# Side-chain chemistry at a minibinder interface with a DUF4352 protein

A site built largely from loops poses a mixed chemical problem. Exposed backbone groups need hydrogen-bond partners, nonpolar side chains need cover, and charged groups are costly to bury unpaired. A 78-residue minibinder faced such a site on a DUF4352 domain-containing protein from Bacilli. Every structure and binding outcome described here was computed rather than measured.

Target sequence: MKKWTMLMLSALLLGECSTDNGNTTKEEVETDSSENETVENTTQETDNESSNEDNDENKIYKIGEPAIITSDLYDFDYEVTVTDFEMTEEVDGVSIFDYVRGLDEDDPTRFAVVYVTIKNISDEAYIPNEMFSANFSDVDQGAGVVAELEFSPELDEELAPGEEINSKVVYTYDLNEENTYWFKYEIMSDEETIFEVTD

Starting binder: GLSFEELPDPVQRFVEKYVGPQIDQARFSYDERRGFYEVELPDGSIIELNRRGRLYDIDKAPNGELPEHIARRYDRQQ

The predicted pose of the binder on its target:
């Protein structure tokens, strides 16, 4: 029964395999690998988070709390604040019933929309969608699902040092009974950054 | 199968960082139907990630021994 949500994940590839048999979708993923500069250690910007580092547990952030996050693959810091969250049937004029094939009104699948402010706190420009993305899951679940990045095209643009941008990160996901989910950055890191979001 | 050099750069970085010295023993493939890269470890475990190096799943082989970073991620799923 719990595997049902995994079937919906398969359907997600619809948006990605849209156009031609061309290599378009593959090209986007190929973008790169741009090198990371040394990430400045700015994890102390939010003093209240780490005053109890002897606990050694990952903090769970709430809406409105900024988190300083270090990319495990690229070794730079970035700052994310979740500003709002909703489960909804429509994003940017796209209905969930058109986006996910085979979905009907009784299915619990919705768009999960996490509104964020992302700030480049490093000294190098980067493209957010190329460098990091959060996974989304039920509370205490595994890797979760990956974002539908086509709903966040502004995150495909270069973000200069010190700049911030307001955006959203969108998933397809089933409503759960608690209406509470985890939005998680750097899931391969020992210090995974988790935001708890409730609709 | 794919060689390491045929993997997208983010997938190469993932494998270098989290699989480490077992790279030479790993096998790589691309599942065209699902759109995932698969990294098969010598114990038969499979790691699935997309072209941008985002983890979808870790399918641990019975009695398999995962590399340290992979094992820690896997243990959090339990």
């Amino acid at each position: 029964m719990k595997k049902w949500t995994m079937l919906m994940l398969s359907a997600l590839l619809l948006g990605e395999c849209s156009t031609d048999n061309g290599n378009t979708t593959k090209e986007e993923v190929e973008t790169d690998s741009s090198e990371n500069e040394t990430v400045e250690n700015t994890t102390q910007e939010t003093d209240n988070e780490s005053s109890n580092e002897d606990n050694d547990e990952n903090k769970i952030y709430k809406i409105g709390e900024p988190a300083i996050i270090t990319s495990d693959l690229y070794d730079f810091d970035y700052e994310v604040t979740v500003t709002d969250f909703e489960m909804t049937e429509e994003v940017d004029g796209v209905s969930i019933f058109d986006y996910v094939r085979g979905l009907d009104e009784d299915d619990p699948t919705r768009f999960a929309v996490v509104y964020v402010t992302i700030k480049n706190i490093s000294d190098e420009a980067y493209i957010p969608n190329e460098m990091f993305s959060a996974n989304f899951s039920d509370v205490d679940q595994g890797a979760g699902v990956v974002a539908e990045l086509e709903f966040s095209p502004e995150l495909d643009e270069e973000l200069a040092p010190g700049e911030e941008i307001n955006s959203k990160v969108v998933y397809t996901y089933d409503l759960n009974e608690e209406n509470t989910y985890w939005f998680k950055y750097e899931i391969m890191s020992d210090e995974e950054t988790i935001f708890e979001v409730t609709d | 199968g794919l060689s390491f050099e045929e993997l997208p750069d983010p997938v190469q970085r993932f494998v270098e960082k989290y699989v480490g010295p077992q790279i030479d023993q790993a096998r790589f493939s691309y599942d065209e139907r699902r759109g995932f890269y698969e990294v098969e470890l010598p114990d038969g475990s499979i790691i699935e990630l997309n072209r941008r190096g985002r983890l979808y799943d870790i399918d641990k082989a019975p009695n398999g021994e995962l590399p340290e970073h992979i094992a820690r991620r896997y243990d959090r799923q339990q």

In the starting design, the binder's first helix lay against target Asp72, Leu73, Tyr74 and Met188. A binder loop and the fourth strand met the target around Ser133, Asn135 and Val146, while the second helix reached target Ile187, Asp190 and Glu192. Each candidate was made from, and compared with, the incumbent, the best design up to that point.

## 1. Arg54→Asn + Arg73→Gln

This candidate was predicted to bind far better than the start and became the incumbent. In the binder's loop, Arg54 had rested against target Phe132 and Ser133, whereas Asn54 hydrogen-bonded to the Ser133 backbone. On the second helix, Gln73 kept the arginine's bond to the target Ile187 backbone and replaced its salt bridge to target Glu192 with a hydrogen bond. Compact amides may have suited the exposed backbone better than long cations, but the binder also moved, and neither substitution was tested alone.

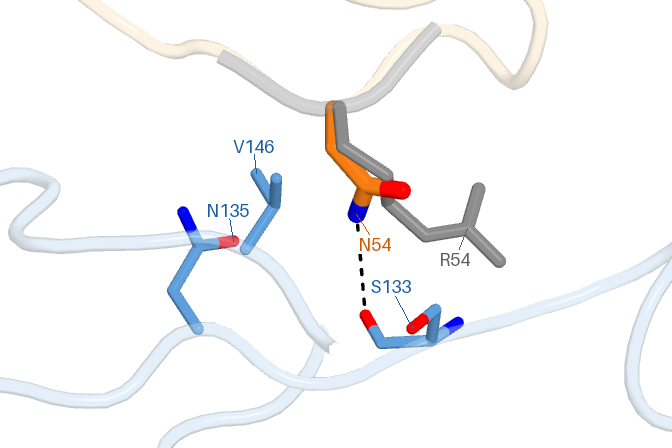
Arg54→Asn near target Ser133, Asn135 and Val146, with the old side chain overlaid in gray, the new one in orange and target residues in blue. Dashes in these pictures mark polar contacts in a single prediction; some don't hold up in repeat predictions, and the text doesn't count them.

## 2. Tyr56→Ala + Gln78→Arg

The calculation favored this pair, and both were carried forward. On the fourth strand, Ala56 still touched target Val146, as the tyrosine had, while the binder's terminal residue 78 had no lasting contact in either form. The binder repositioned, and its Gln73 gained a hydrogen bond to the target Ala143 backbone. Removing the bulky ring may have allowed that adjustment.

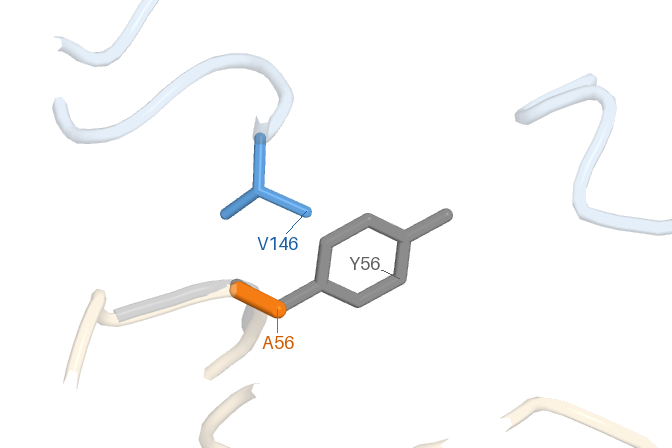
Tyr56→Ala beside target Val146, with the old binder overlaid on the new pose.

## 3. Phe14→Tyr + Gln73→Arg

Predicted binding was far worse, so the incumbent stayed. Either ring at position 14, on the first helix, lay against target Met188. Binder Arg73 formed a salt bridge with target Glu192 and bonded to the backbones of Ile187 and Ser189, but lacked the glutamine's bond to Ala143. An added salt bridge was thus no guarantee of improvement, although the penalty could have come from the arginine, the new hydroxyl or both.

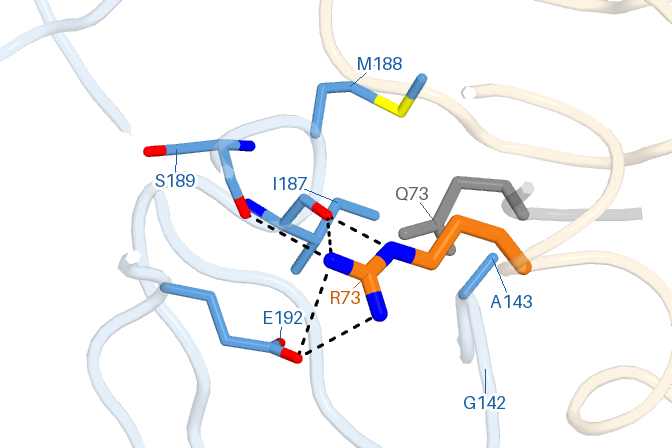
Gln73→Arg among target Ala143, Ile187, Ser189 and Glu192.

## 4. Glu5→Trp + Tyr18→Phe + Tyr37→Lys

This combination was strongly disfavored by the calculation and was dropped. Tyr18, on the first helix, had hydrogen-bonded to target Asp72 and touched Met188, while binder Glu5 and Tyr37 had no stable partners on the target. Phenylalanine lacks the hydroxyl for that bond, which offered one possible explanation. The candidate could not be placed reliably on the target, however, so its contacts remained unknown.

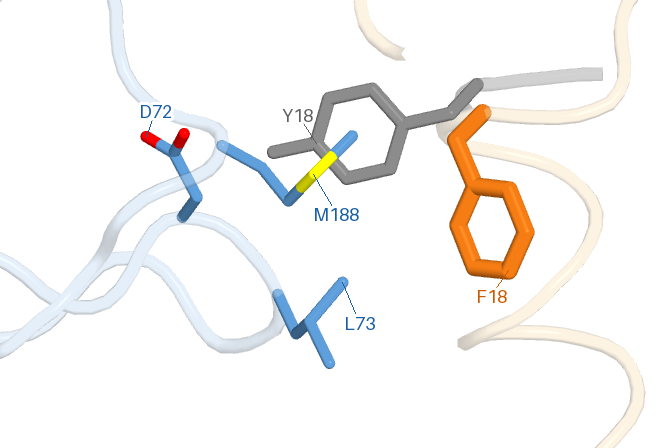
Tyr18→Phe superimposed on the earlier pose, near target Asp72, Leu73 and Met188.

## 5. Glu5→Arg + Arg33→Met + Asp57→Gly

The candidate was predicted to bind about as well as the incumbent and was not adopted. Binder Arg33, in a loop, had only grazed target Ala11, and methionine found no lasting partner. Binder positions 5 and 57 stayed out of steady contact, which probably explained why sizeable changes in charge mattered so little.

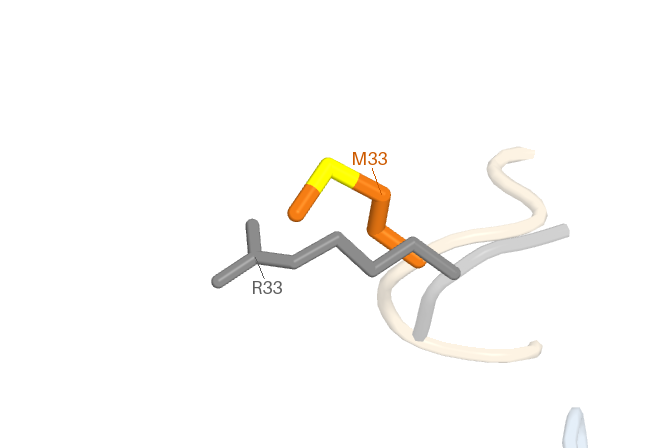
Arg33→Met in overlaid binders, with no target residue near enough to draw.

## 6. Arg13→Leu + Tyr30→Phe

Predicted binding was essentially unchanged, and the incumbent remained. On the first helix, Leu13 kept contact with target Tyr74 but gave up the arginine's packing and backbone hydrogen bond at target Leu73. Binder Asp9 also lost its bond to Tyr74, while position 30, on the first strand, stayed off the interface. These polar contacts appeared dispensable, at least with leucine against the target's ring.

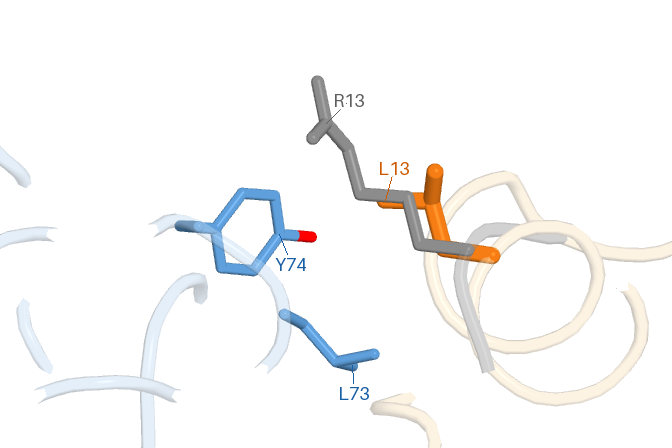
Arg13→Leu beside target Leu73 and Tyr74.

## 7. Gln73→Leu + Arg76→Ile

The calculation disfavored these second-helix substitutions, and neither was kept. Leu73 touched target Ile187 but could not reproduce the glutamine's bonds to the Ala143 and Ile187 backbones. Ile76 settled against target Gln141 and Gly142, giving up a salt bridge with Glu192 while removing a close approach to the like-charged Lys184. Nonpolar contact apparently did not repay the lost polar interactions.

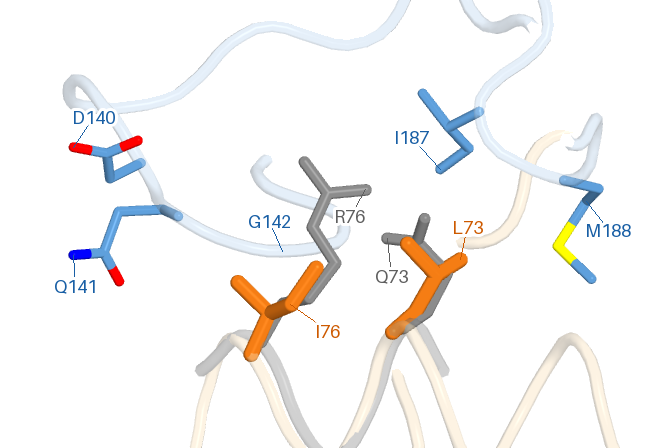
Gln73→Leu + Arg76→Ile in overlaid binders, near target Gln141, Gly142, Ile187 and Met188.

## 8. Phe36→Tyr + Arg76→Lys

This pair made little difference to predicted binding and was set aside. Both rings at position 36, on the second strand, covered target Val146. Binder Lys76 preserved the salt bridge to target Glu192 and no longer sat close to Lys184. The comparison suggested that either cation could serve there.

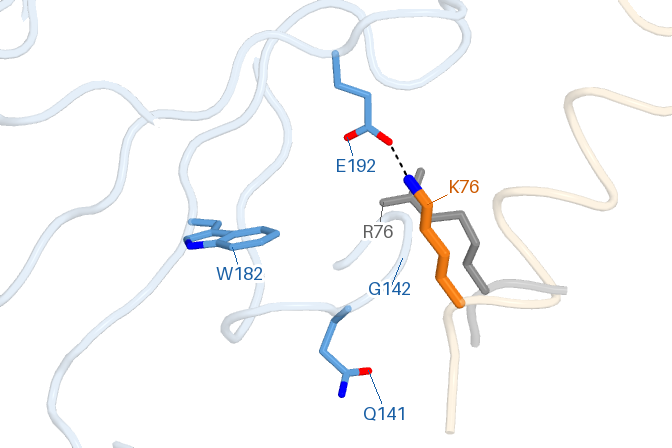
Arg76→Lys with target Gln141, Gly142, Trp182 and Glu192.

## 9. Arg34→Trp + Leu55→Pro

With these loop substitutions the design was predicted to bind worse, and the incumbent held. Trp34 gained a contact with target Leu9. Pro55 retained the backbone hydrogen bond to target Asn135 and the contact with Ile187, but touched Met188 in place of Ala143. Its short, rigid ring may have fitted less well than leucine, although the tryptophan's effect could not be separated.

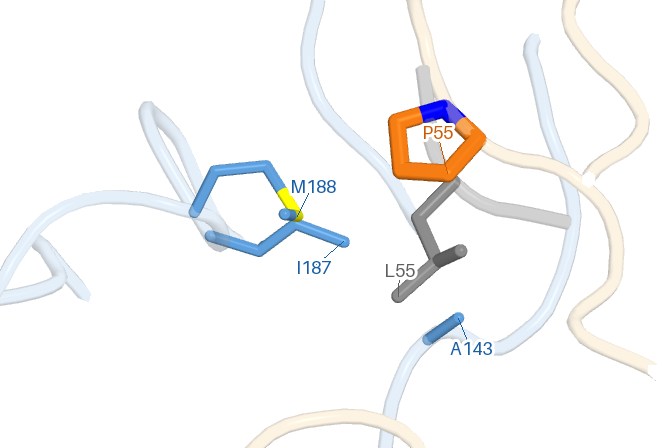
Leu55→Pro near target Ala143, Ile187 and Met188.

## 10. Arg13→Glu + Arg78→Trp

This candidate was disfavored by the calculation and discarded. Glu13 still lay against target Leu73 and Tyr74 but lost the bond to the Leu73 backbone, and binder Trp78 found no stable contact. Nearby, binder Lys17 lost its salt bridge with target Asp72. Because leucine had forfeited the same backbone bond without evident cost, a negative charge near that aspartate seemed the likelier problem.

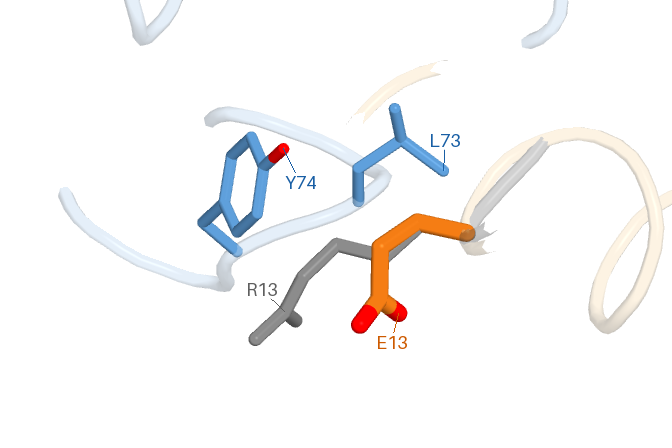
Arg13→Glu in overlaid binders, beside target Leu73 and Tyr74.

## 11. Asp9→Ile + Tyr18→Met + Asn50→Val

The modelled binding was far worse, and none of these was retained. On the first helix, Ile9 lost the hydrogen bond to target Tyr74, and Met18 kept contact with target Met188 but lost the bond to Asp72. In the loop, Val50 touched target Val146 as asparagine had. The binder shifted, separating its Arg72 from target Asp190. As in candidate 4, a large penalty accompanied loss of the Tyr18 hydroxyl, though neither case isolated it.

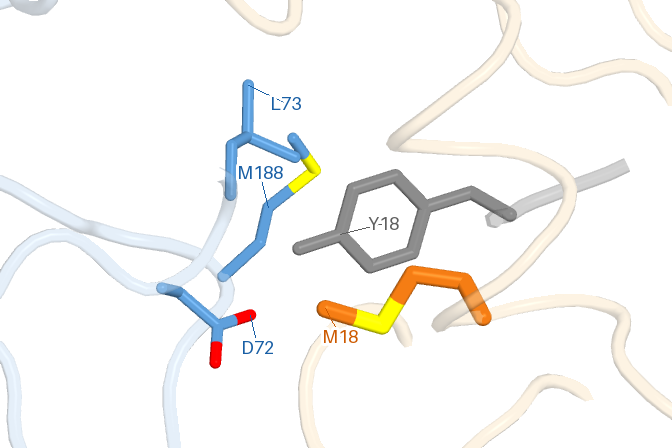
Tyr18→Met with target Asp72, Leu73 and Met188.

## 12. Asp57→Tyr + Gln73→Tyr

The calculation strongly disfavored this pair, leaving the incumbent in place. Tyr57, on the fourth strand, made no lasting contact. Tyr73 spread across target Ala143, Ile187 and Met188 without the glutamine's backbone hydrogen bonds, and binder Asn54 lost its bond to target Ser133. The large ring may have displaced the neighboring binder loop while leaving target backbone groups unpaired.

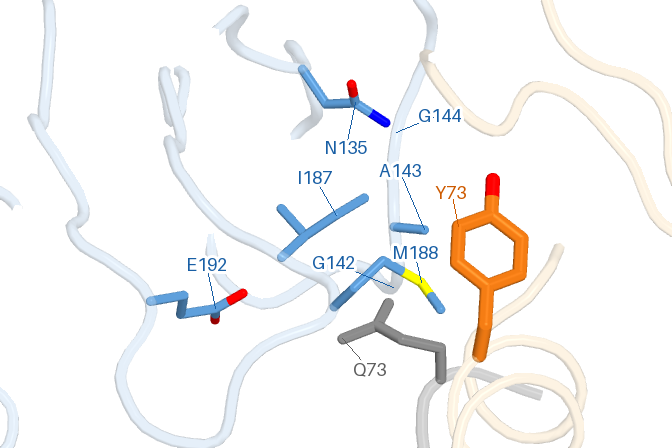
Gln73→Tyr among target Asn135, Ala143, Ile187, Met188 and Glu192.

## 13. His69→Lys + Arg78→Gln

The prediction came out about level, so the incumbent was kept. On the second helix, His69 had hydrogen-bonded to the target Met188 backbone, whereas Lys69 formed a salt bridge with target Asp190. Binder residue 78 remained unengaged. One polar interaction plausibly compensated for the other.

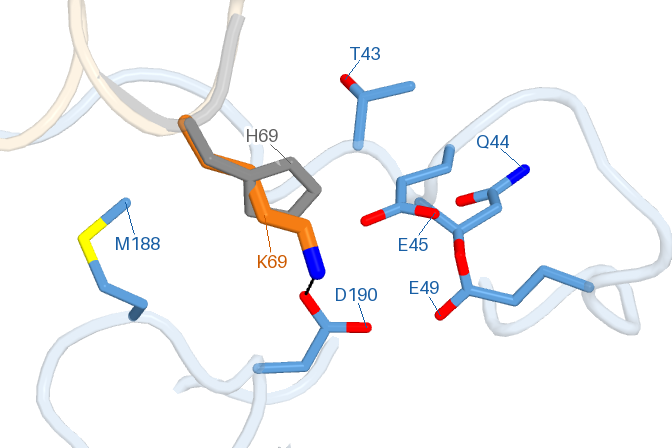
His69→Lys in overlaid binders, with target residues including Met188 and Asp190.

## 14. Tyr30→Trp + Tyr37→His

Neither favored nor disfavored by the calculation, this candidate was not taken forward. The positions lay on the binder's first and second strands and had no persistent target contact before or after, consistent with their tolerance of different rings.

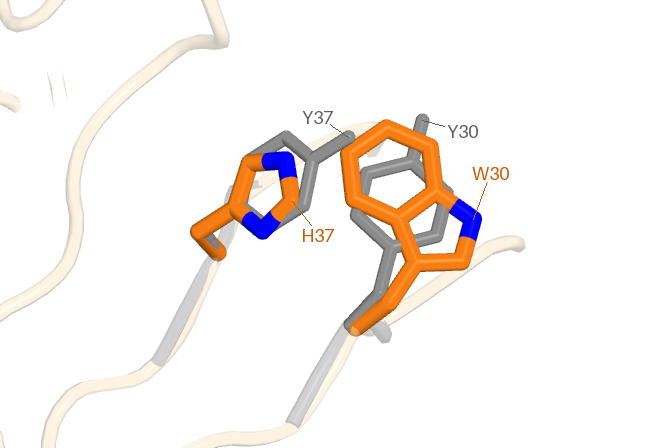
Tyr30→Trp + Tyr37→His in overlaid binders, with no target residue close enough to show.

## 15. Ala56→Gly + Gln73→Glu

This design was predicted to bind worse and was dropped. Lacking a methyl group, Gly56 only brushed target Val146 and Ala143. Glu73 lost the hydrogen bonds to the target Ala143 and Ile187 backbones. Glutamate resembles glutamine in shape, but its carboxylate cannot donate a hydrogen bond to a backbone carbonyl. Either that mismatch or the reduced packing could have contributed.

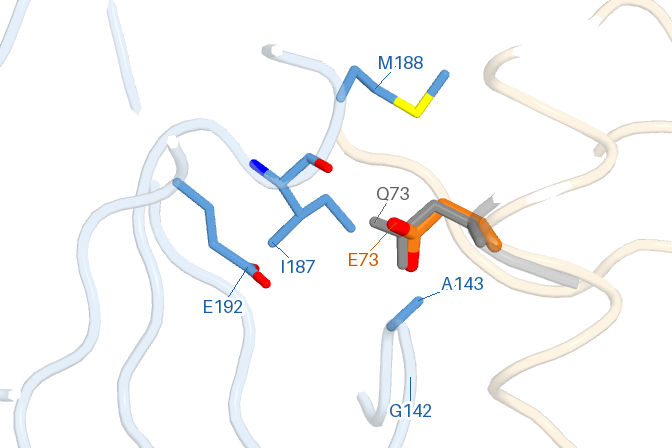
Gln73→Glu near target Gly142, Ala143, Ile187, Met188 and Glu192.

## 16. Glu6→Leu + Tyr37→Phe + Arg52→Ser

The calculation favored this candidate, and it became the incumbent. In the binder's loop, Ser52 kept the hydrogen bond to the target Asn129 backbone but shed the arginine's contacts with Leu149 and Asp156. The binder shifted, and its Arg51 took over the Asp156 salt bridge. On the second strand, Phe37 gained contact with target Leu14, while binder Leu6 had no steady partner. The rearranged loop or the new nonpolar contact may have helped, but their shares were unresolved.

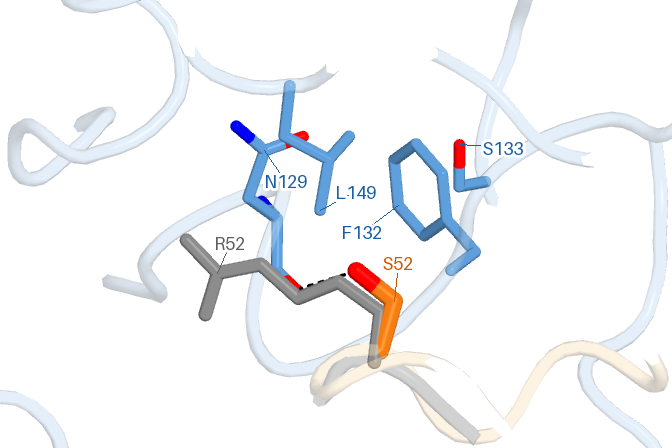
Arg52→Ser in overlaid binders, near target Asn129, Phe132, Ser133 and Leu149.

## What the target wanted from a binder

Candidate 16 was the best design overall and was predicted to bind far better than the start, with a confidently modelled interface. It carried Glu6→Leu + Tyr37→Phe + Arg52→Ser + Arg54→Asn + Tyr56→Ala + Arg73→Gln + Gln78→Arg.

Final binder: GLSFELLPDPVQRFVEKYVGPQIDQARFSYDERRGFFEVELPDGSIIELNRSGNLADIDKAPNGELPEHIARQYDRQR

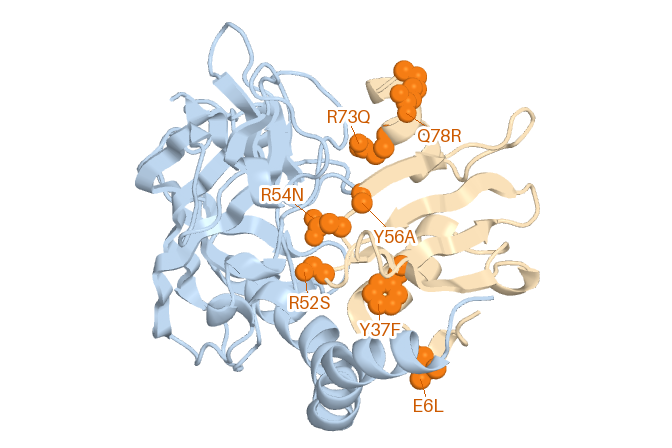
The final complex, with the target in pale blue, the binder in pale orange and side chains that differ from the start as orange spheres.

The predictions favored compact, neutral hydrogen-bonding residues facing the target's backbone: binder Gln73 at Ala143 and Ile187, binder Asn54 at Ser133, and binder Ser52 at Asn129. Alongside these, the favored designs placed leucine at binder position 55 against target Ala143 and Ile187, and a small alanine at 56 against Val146. On the first helix, Phe14 and Tyr18 covered target Met188, with the tyrosine also bonding to target Asp72. Cations at binder positions 17, 51, 72 and 76 paired with target Asp72, Asp156, Asp190 and Glu192, respectively.

Because substitutions always came in groups, the preference at any single position remained an inference. The most consistent warning from the predictions was against a charged, aromatic or purely nonpolar replacement for binder Gln73. They also disfavored candidates that removed the binder's hydroxyl at 18 or cation at 76, or that introduced an acid at 13, proline at 55 or glycine at 56.